# Side-chain swaps in an antibody Fv against a Pseudoalteromonas STAS domain-containing protein

The target is a STAS domain-containing protein from Pseudoalteromonas: MFKPHGSWLYSIEPPVIYIKASGCFNREGVLGFVKEVQADLSALPGQSVKQAVINLAEFELITADSLTVAKEYFHGLKARGYERVDYISPSVIAKSMLESIWRGTDMNVHFYSTAQNYIDCYPERDYVKNWL

The starting Fv, with each chain numbered sequentially, is: VH: QVQLVQSGAEVKKPGSSVKVSCKASGYTFTGYSIHWVRQAPGQGLEWMGEIYTSSGSKDYNQRFKGRVTITADESTSTAYMELSSLRSEDTAVYYCARWETTVKYYFNIWGQGTLVTVSS VL: DIVMTQTPLSLSVTPGQPASISCRSSQSSELAAIFNEYHWYLQKPGQSPQLLIYEVSKRASGVPDRFSGSGSGTDFTLKISRVEAEDVGVYYCMQFLFLPLTFGQGTKLEIK

All structures and outcomes here are computational predictions, and none has been confirmed by experiment.

Trial 1. Light E30K/I34W replaces a glutamate that pairs with target R27 and touches V69, and an isoleucine lying against target V34, K35 and Q38. The binder bearing both swaps is predicted to fall far below the starting design, which remains the current lead. It cannot be placed reliably on the target. Repulsion from target R27 and crowding by tryptophan are both plausible causes.

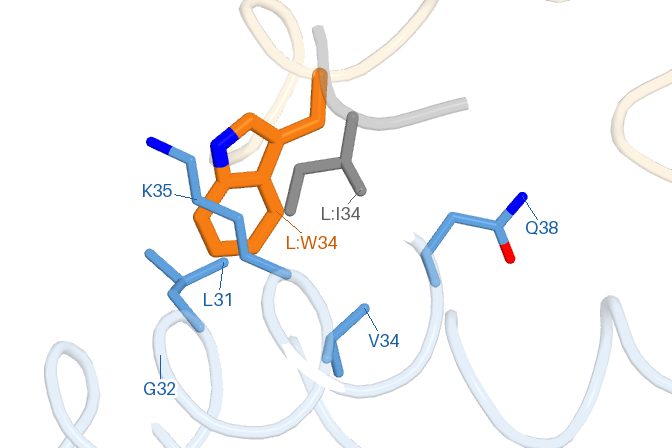
Light I34W, overlaid on the earlier design's pose, with the old side chain gray, the new one orange and target L31, V34, K35 and Q38 blue. Throughout, dashed lines are the polar contacts of just the one model drawn; the text follows the consensus of the predictions, so the two can differ.

Trial 2. Light E37D shortens a CDR-L1 residue that has no consistent target contact. The screen predicts stronger binding, and the swap is carried forward. The aspartate also lacks a stable contact, but heavy S54, W99 and V103 now reach target K50, G81 and L41, respectively. Packing is lost between heavy Y105 and target G46, and between light E30 and target R27. The benefit is probably indirect, through a shift in how the loops sit.

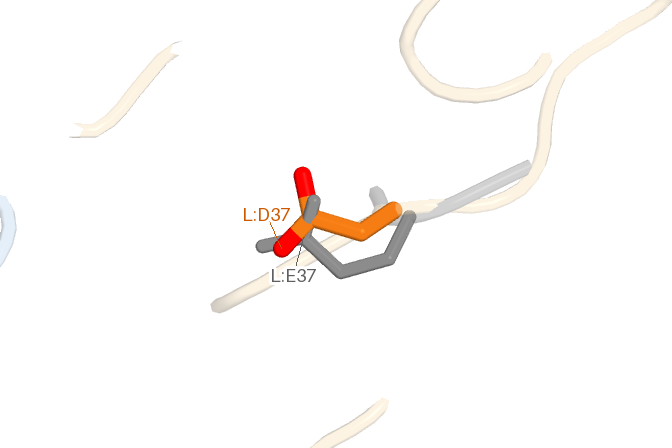
Light E37D, with no target residue near enough to be drawn.

Trial 3. Heavy D59G/light F98W changes an aspartate salt-bridged to target K78 and a phenylalanine resting on target E72, H75 and G76. Predicted affinity drops sharply, and the pair is discarded. No dependable binding arrangement emerges. The missing charge pair, a ring too large for this helical surface, or both may be responsible.

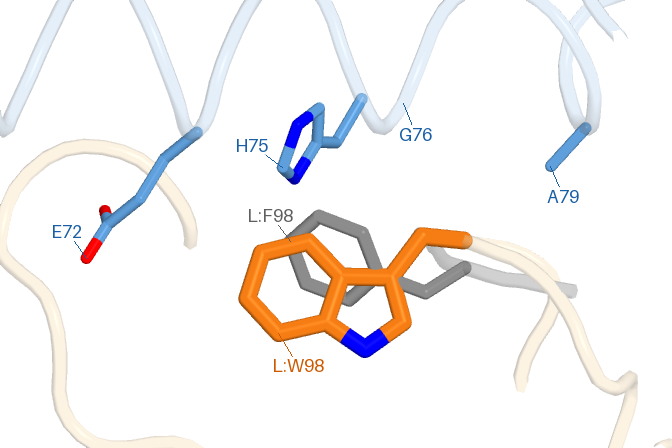
Light F98W beside target E72, H75, G76 and A79.

Trial 4. Heavy T102Q alters a CDR-H3 threonine that lies against target Q47 and S48 and hydrogen-bonds to their backbone. This binder is predicted to underperform the current lead and is set aside. Glutamine keeps those bonds and adds one to the backbone of target V49, but loses the packing. Other heavy residues gain contacts with target Q47, while heavy W99 leaves target G81. The longer side chain may reposition the target loop at a cost that extra hydrogen bonds do not repay.

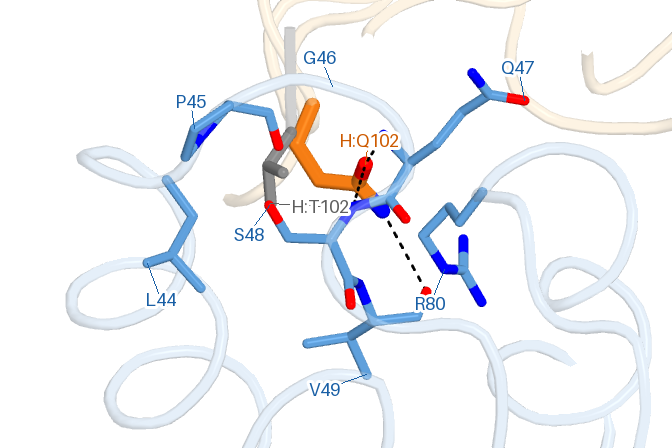
Heavy T102Q with the target loop from L44 to V49 and target R80.

Trial 5. Heavy T101S removes a methyl group from a CDR-H3 residue that sits against target G46. In the screen it is predicted to strengthen binding greatly, and it joins the current lead. Serine only grazes target G46, but heavy Y32 now covers that glycine and heavy T102 bonds to it backbone to backbone. Heavy W99 also gains a hydrogen bond to target Q47. The smaller residue probably lets its neighbors settle closer to the target loop.

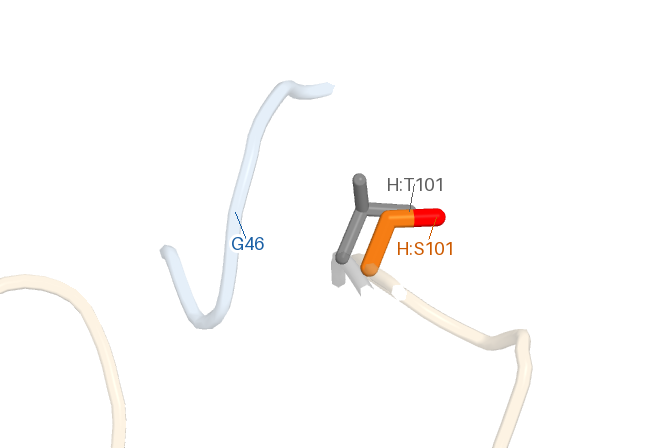
Heavy T101S next to target G46.

Trial 6. Heavy V103P replaces a CDR-H3 valine in contact with target L41 and S42. The swap weakens predicted affinity, so valine stays. Proline touches the same residues, but heavy Y105 loses a hydrogen bond to target Q38. The ring's constraint on the backbone may distort the rest of the loop.

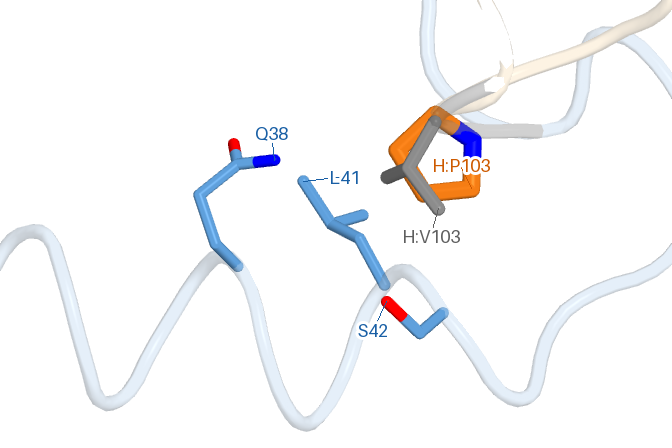
Heavy V103P near target Q38, L41 and S42.

Trial 7. Heavy T102G removes the side chain of a residue that now touches target L41 and bonds to the backbone of target G46. The resulting binder is predicted to perform like the current lead, which is retained. Glycine keeps only the bond between the two backbones, suggesting that the main chain matters more here than the side chain.

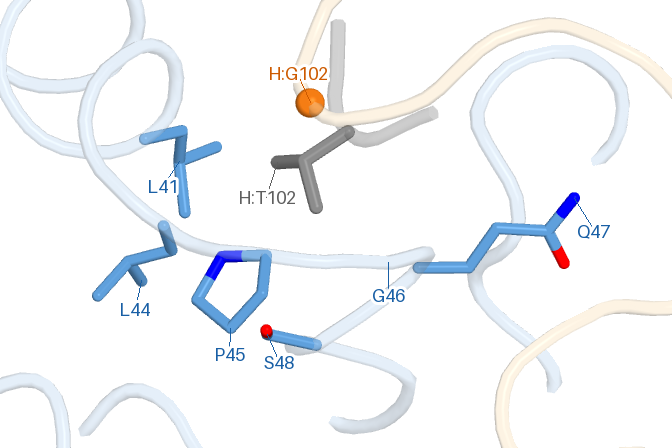
Heavy T102G with target L41 and the target loop from L44 to S48.

Trial 8. Light L31I changes a CDR-L1 leucine that nestles against target V69, E72 and Y73 and bonds to E72 through its own backbone. The screen predicts weaker binding, and the swap is dropped. Isoleucine keeps the packing and adds target V34, but lacks the hydrogen bond. Heavy Y105 and light I34 both lose contacts with target Q38. Branching closer to the backbone may nudge the loop out of position.

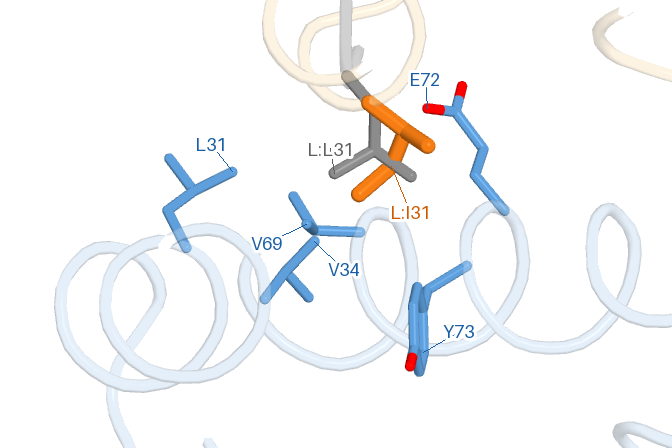
Light L31I among target L31, V34, V69, E72 and Y73.

Trial 9. Heavy G31S adds a side chain to a CDR-H1 glycine whose backbone bonds to that of target Q47. Predicted affinity stays about as it is, and the swap is not adopted. Serine makes the same bond, so its hydroxyl appears to add little.

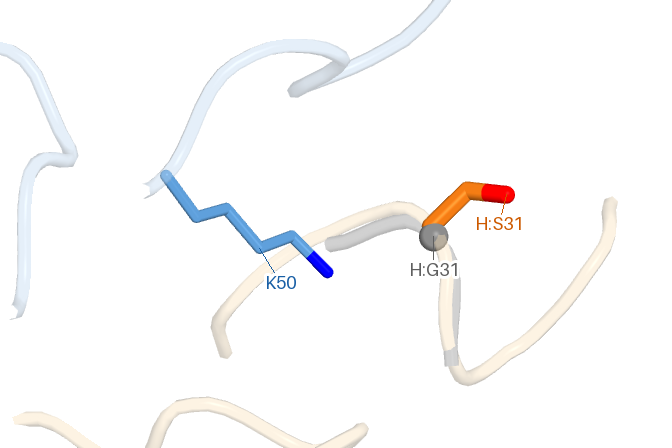
Heavy G31S beside target K50.

Trial 10. Light F96L replaces a CDR-L3 phenylalanine that leans on target A79. The binder bearing leucine is predicted to trail the current lead by a wide margin and is discarded. Leucine scarcely reaches target A79. Heavy Y32 also loses its packing with target G46, and heavy T102 loses target L41 and a hydrogen bond to G46. The aromatic ring may therefore help seat the heavy loops as well.

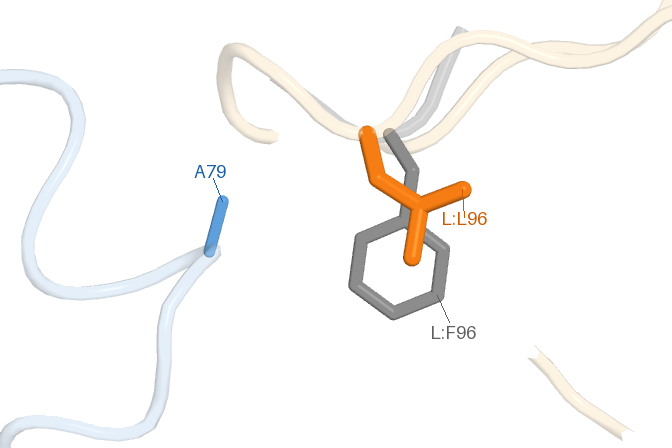
Light F96L facing target A79.

Trial 11. Heavy S33W/K58T changes a CDR-H1 serine hydrogen-bonded to target Q47 and a CDR-H2 lysine with no regular target partner. In the screen the pair is predicted to strengthen binding, and both swaps are carried forward. Tryptophan keeps the backbone bond to target Q47, spreads over K50, G81 and E83, and bonds to the G81 backbone. Threonine only brushes target K78. Heavy G31 and Y52 gain contacts with target K50, while heavy Y52 gives up target K78 and G81, and heavy W99 loses a bond to target Q47. The broad indole contact is a plausible contributor, but neither swap is tested alone.

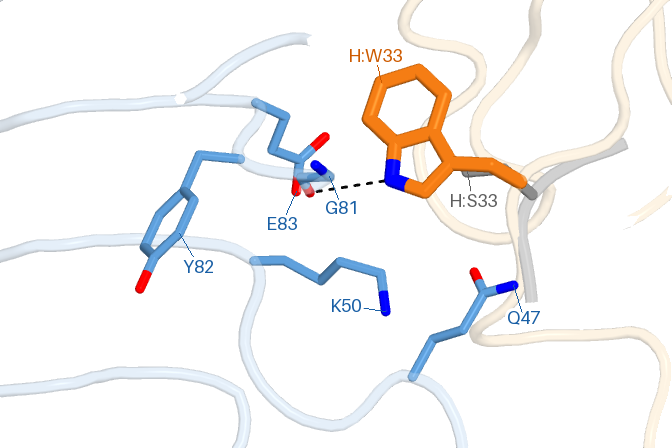
Heavy S33W with target Q47, K50, G81, Y82 and E83.

Trial 12. Heavy Y32R/light F35D replaces a tyrosine lying over target G46 and Q47 and a phenylalanine set among target V34, Q38, Y73 and R80. The pair greatly weakens predicted affinity and is rejected. The modelled complex is too uncertain for contacts to be assigned. Each swap trades aromatic packing for a charge that may be costly to bury.

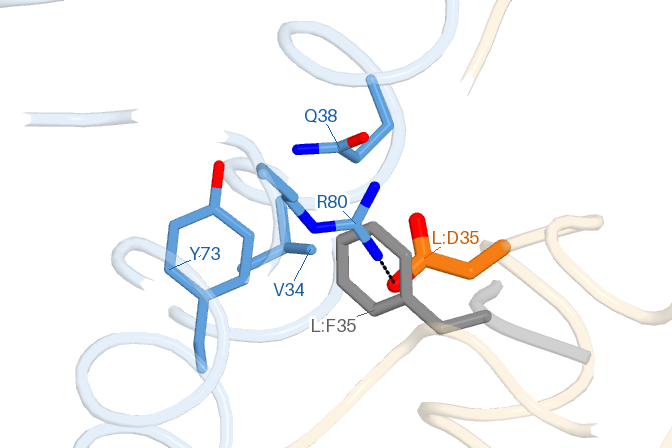
Light F35D among target V34, Q38, Y73 and R80.

Trial 13. Light L99Y changes a CDR-L3 leucine resting against target K78 and A79. This binder is predicted to perform far worse than the current lead, so leucine stays. With no reliable placement on the target, contacts cannot explain the result, although tyrosine may be too long and rigid for the space.

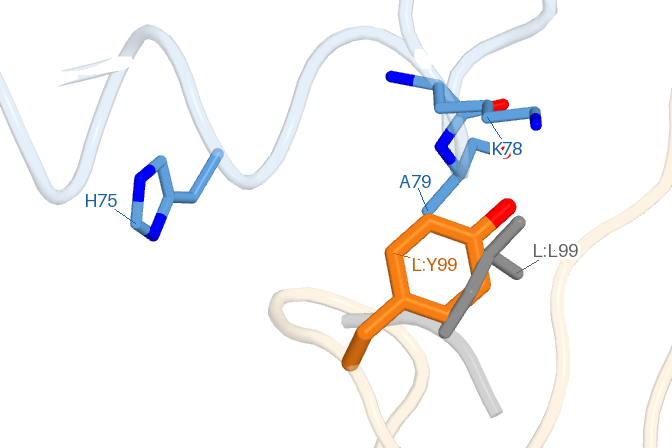
Light L99Y beside target H75, K78 and A79.

Trial 14. Heavy G31S/light L31I alters a glycine whose backbone now bonds to target K50 and the leucine on target V69, E72 and Y73. The screen predicts weaker binding, and the current lead stands. Serine loses that bond and only skims target Q47 and K50, while isoleucine again adds target V34. Heavy S57 gains contact with target E83, and light E30 leaves target V69. Trials 8 and 9 point to isoleucine as the likelier cause, though they use an earlier lead.

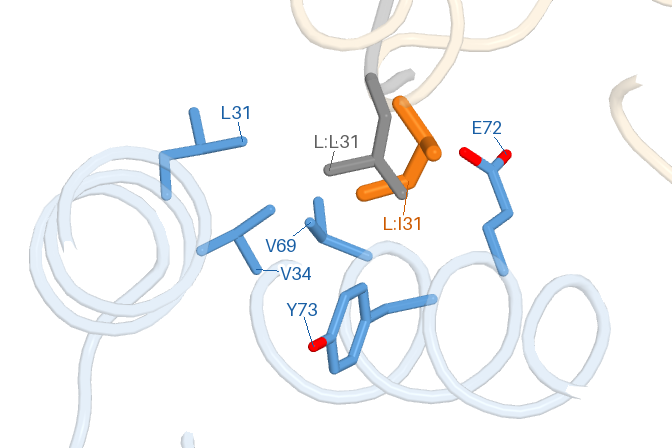
Light L31I with target L31, V34, V69, E72 and Y73.

Trial 15. Heavy Y32R/S55K replaces the tyrosine on target G46 and Q47 and a CDR-H2 serine hydrogen-bonded to target E83. Predicted affinity falls steeply, and neither swap is kept. Arginine retains only target Q47. Lysine forms a salt bridge with target E83, but heavy W33 no longer packs against target K50 or E83. The new charge pair seems not to make up for the lost aromatic contacts, though the effects of the two swaps cannot be separated.

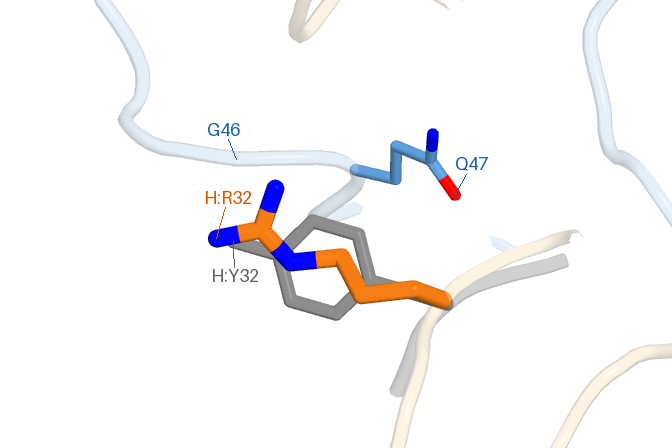
Heavy Y32R near target G46 and Q47.

The best design is that of trial 11, which carries heavy S33W/K58T/T101S and light E37D. It is predicted to bind far better than the starting Fv, with a confidently modelled interface. Its sequence is: VH: QVQLVQSGAEVKKPGSSVKVSCKASGYTFTGYWIHWVRQAPGQGLEWMGEIYTSSGSTDYNQRFKGRVTITADESTSTAYMELSSLRSEDTAVYYCARWESTVKYYFNIWGQGTLVTVSS VL: DIVMTQTPLSLSVTPGQPASISCRSSQSSELAAIFNDYHWYLQKPGQSPQLLIYEVSKRASGVPDRFSGSGSGTDFTLKISRVEAEDVGVYYCMQFLFLPLTFGQGTKLEIK

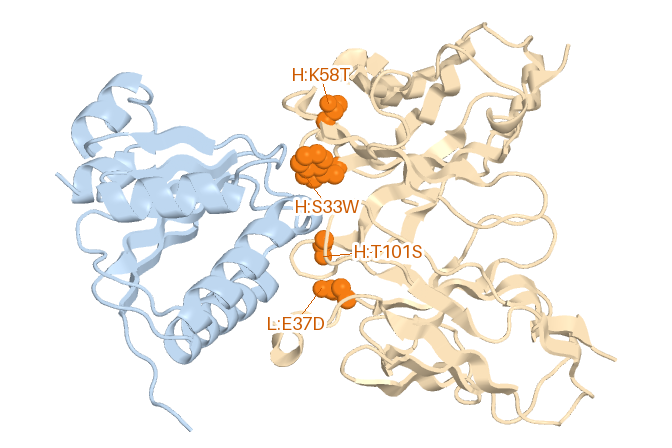
The whole final complex, with the target pale blue, the binder pale orange and side chains that differ from the start as orange spheres.

Against the target's helices, the predictions favor closely fitted hydrophobic side chains: light L31, I34 and F35 around target V34 and Y73, and light F96, F98 and L99 from target E72 to A79. Single swaps support leucine at light 31 and 99 and phenylalanine at light 96, whereas the other three are changed only in pairs. Acidic light E30 and heavy D59, opposite target R27 and K78, also appear worth keeping, again on evidence from paired swaps.

Along the target's loops, the predictions favor a small serine at heavy 101, backbone hydrogen bonding from a compact residue at heavy 102, and probably aromatic rings at heavy 32 and 33. Aspartate at light 37 appears to help without touching the target. They disfavor glutamine at heavy 102, proline at heavy 103, added bulk at light 99, and combinations that replace interface aromatics with charged residues.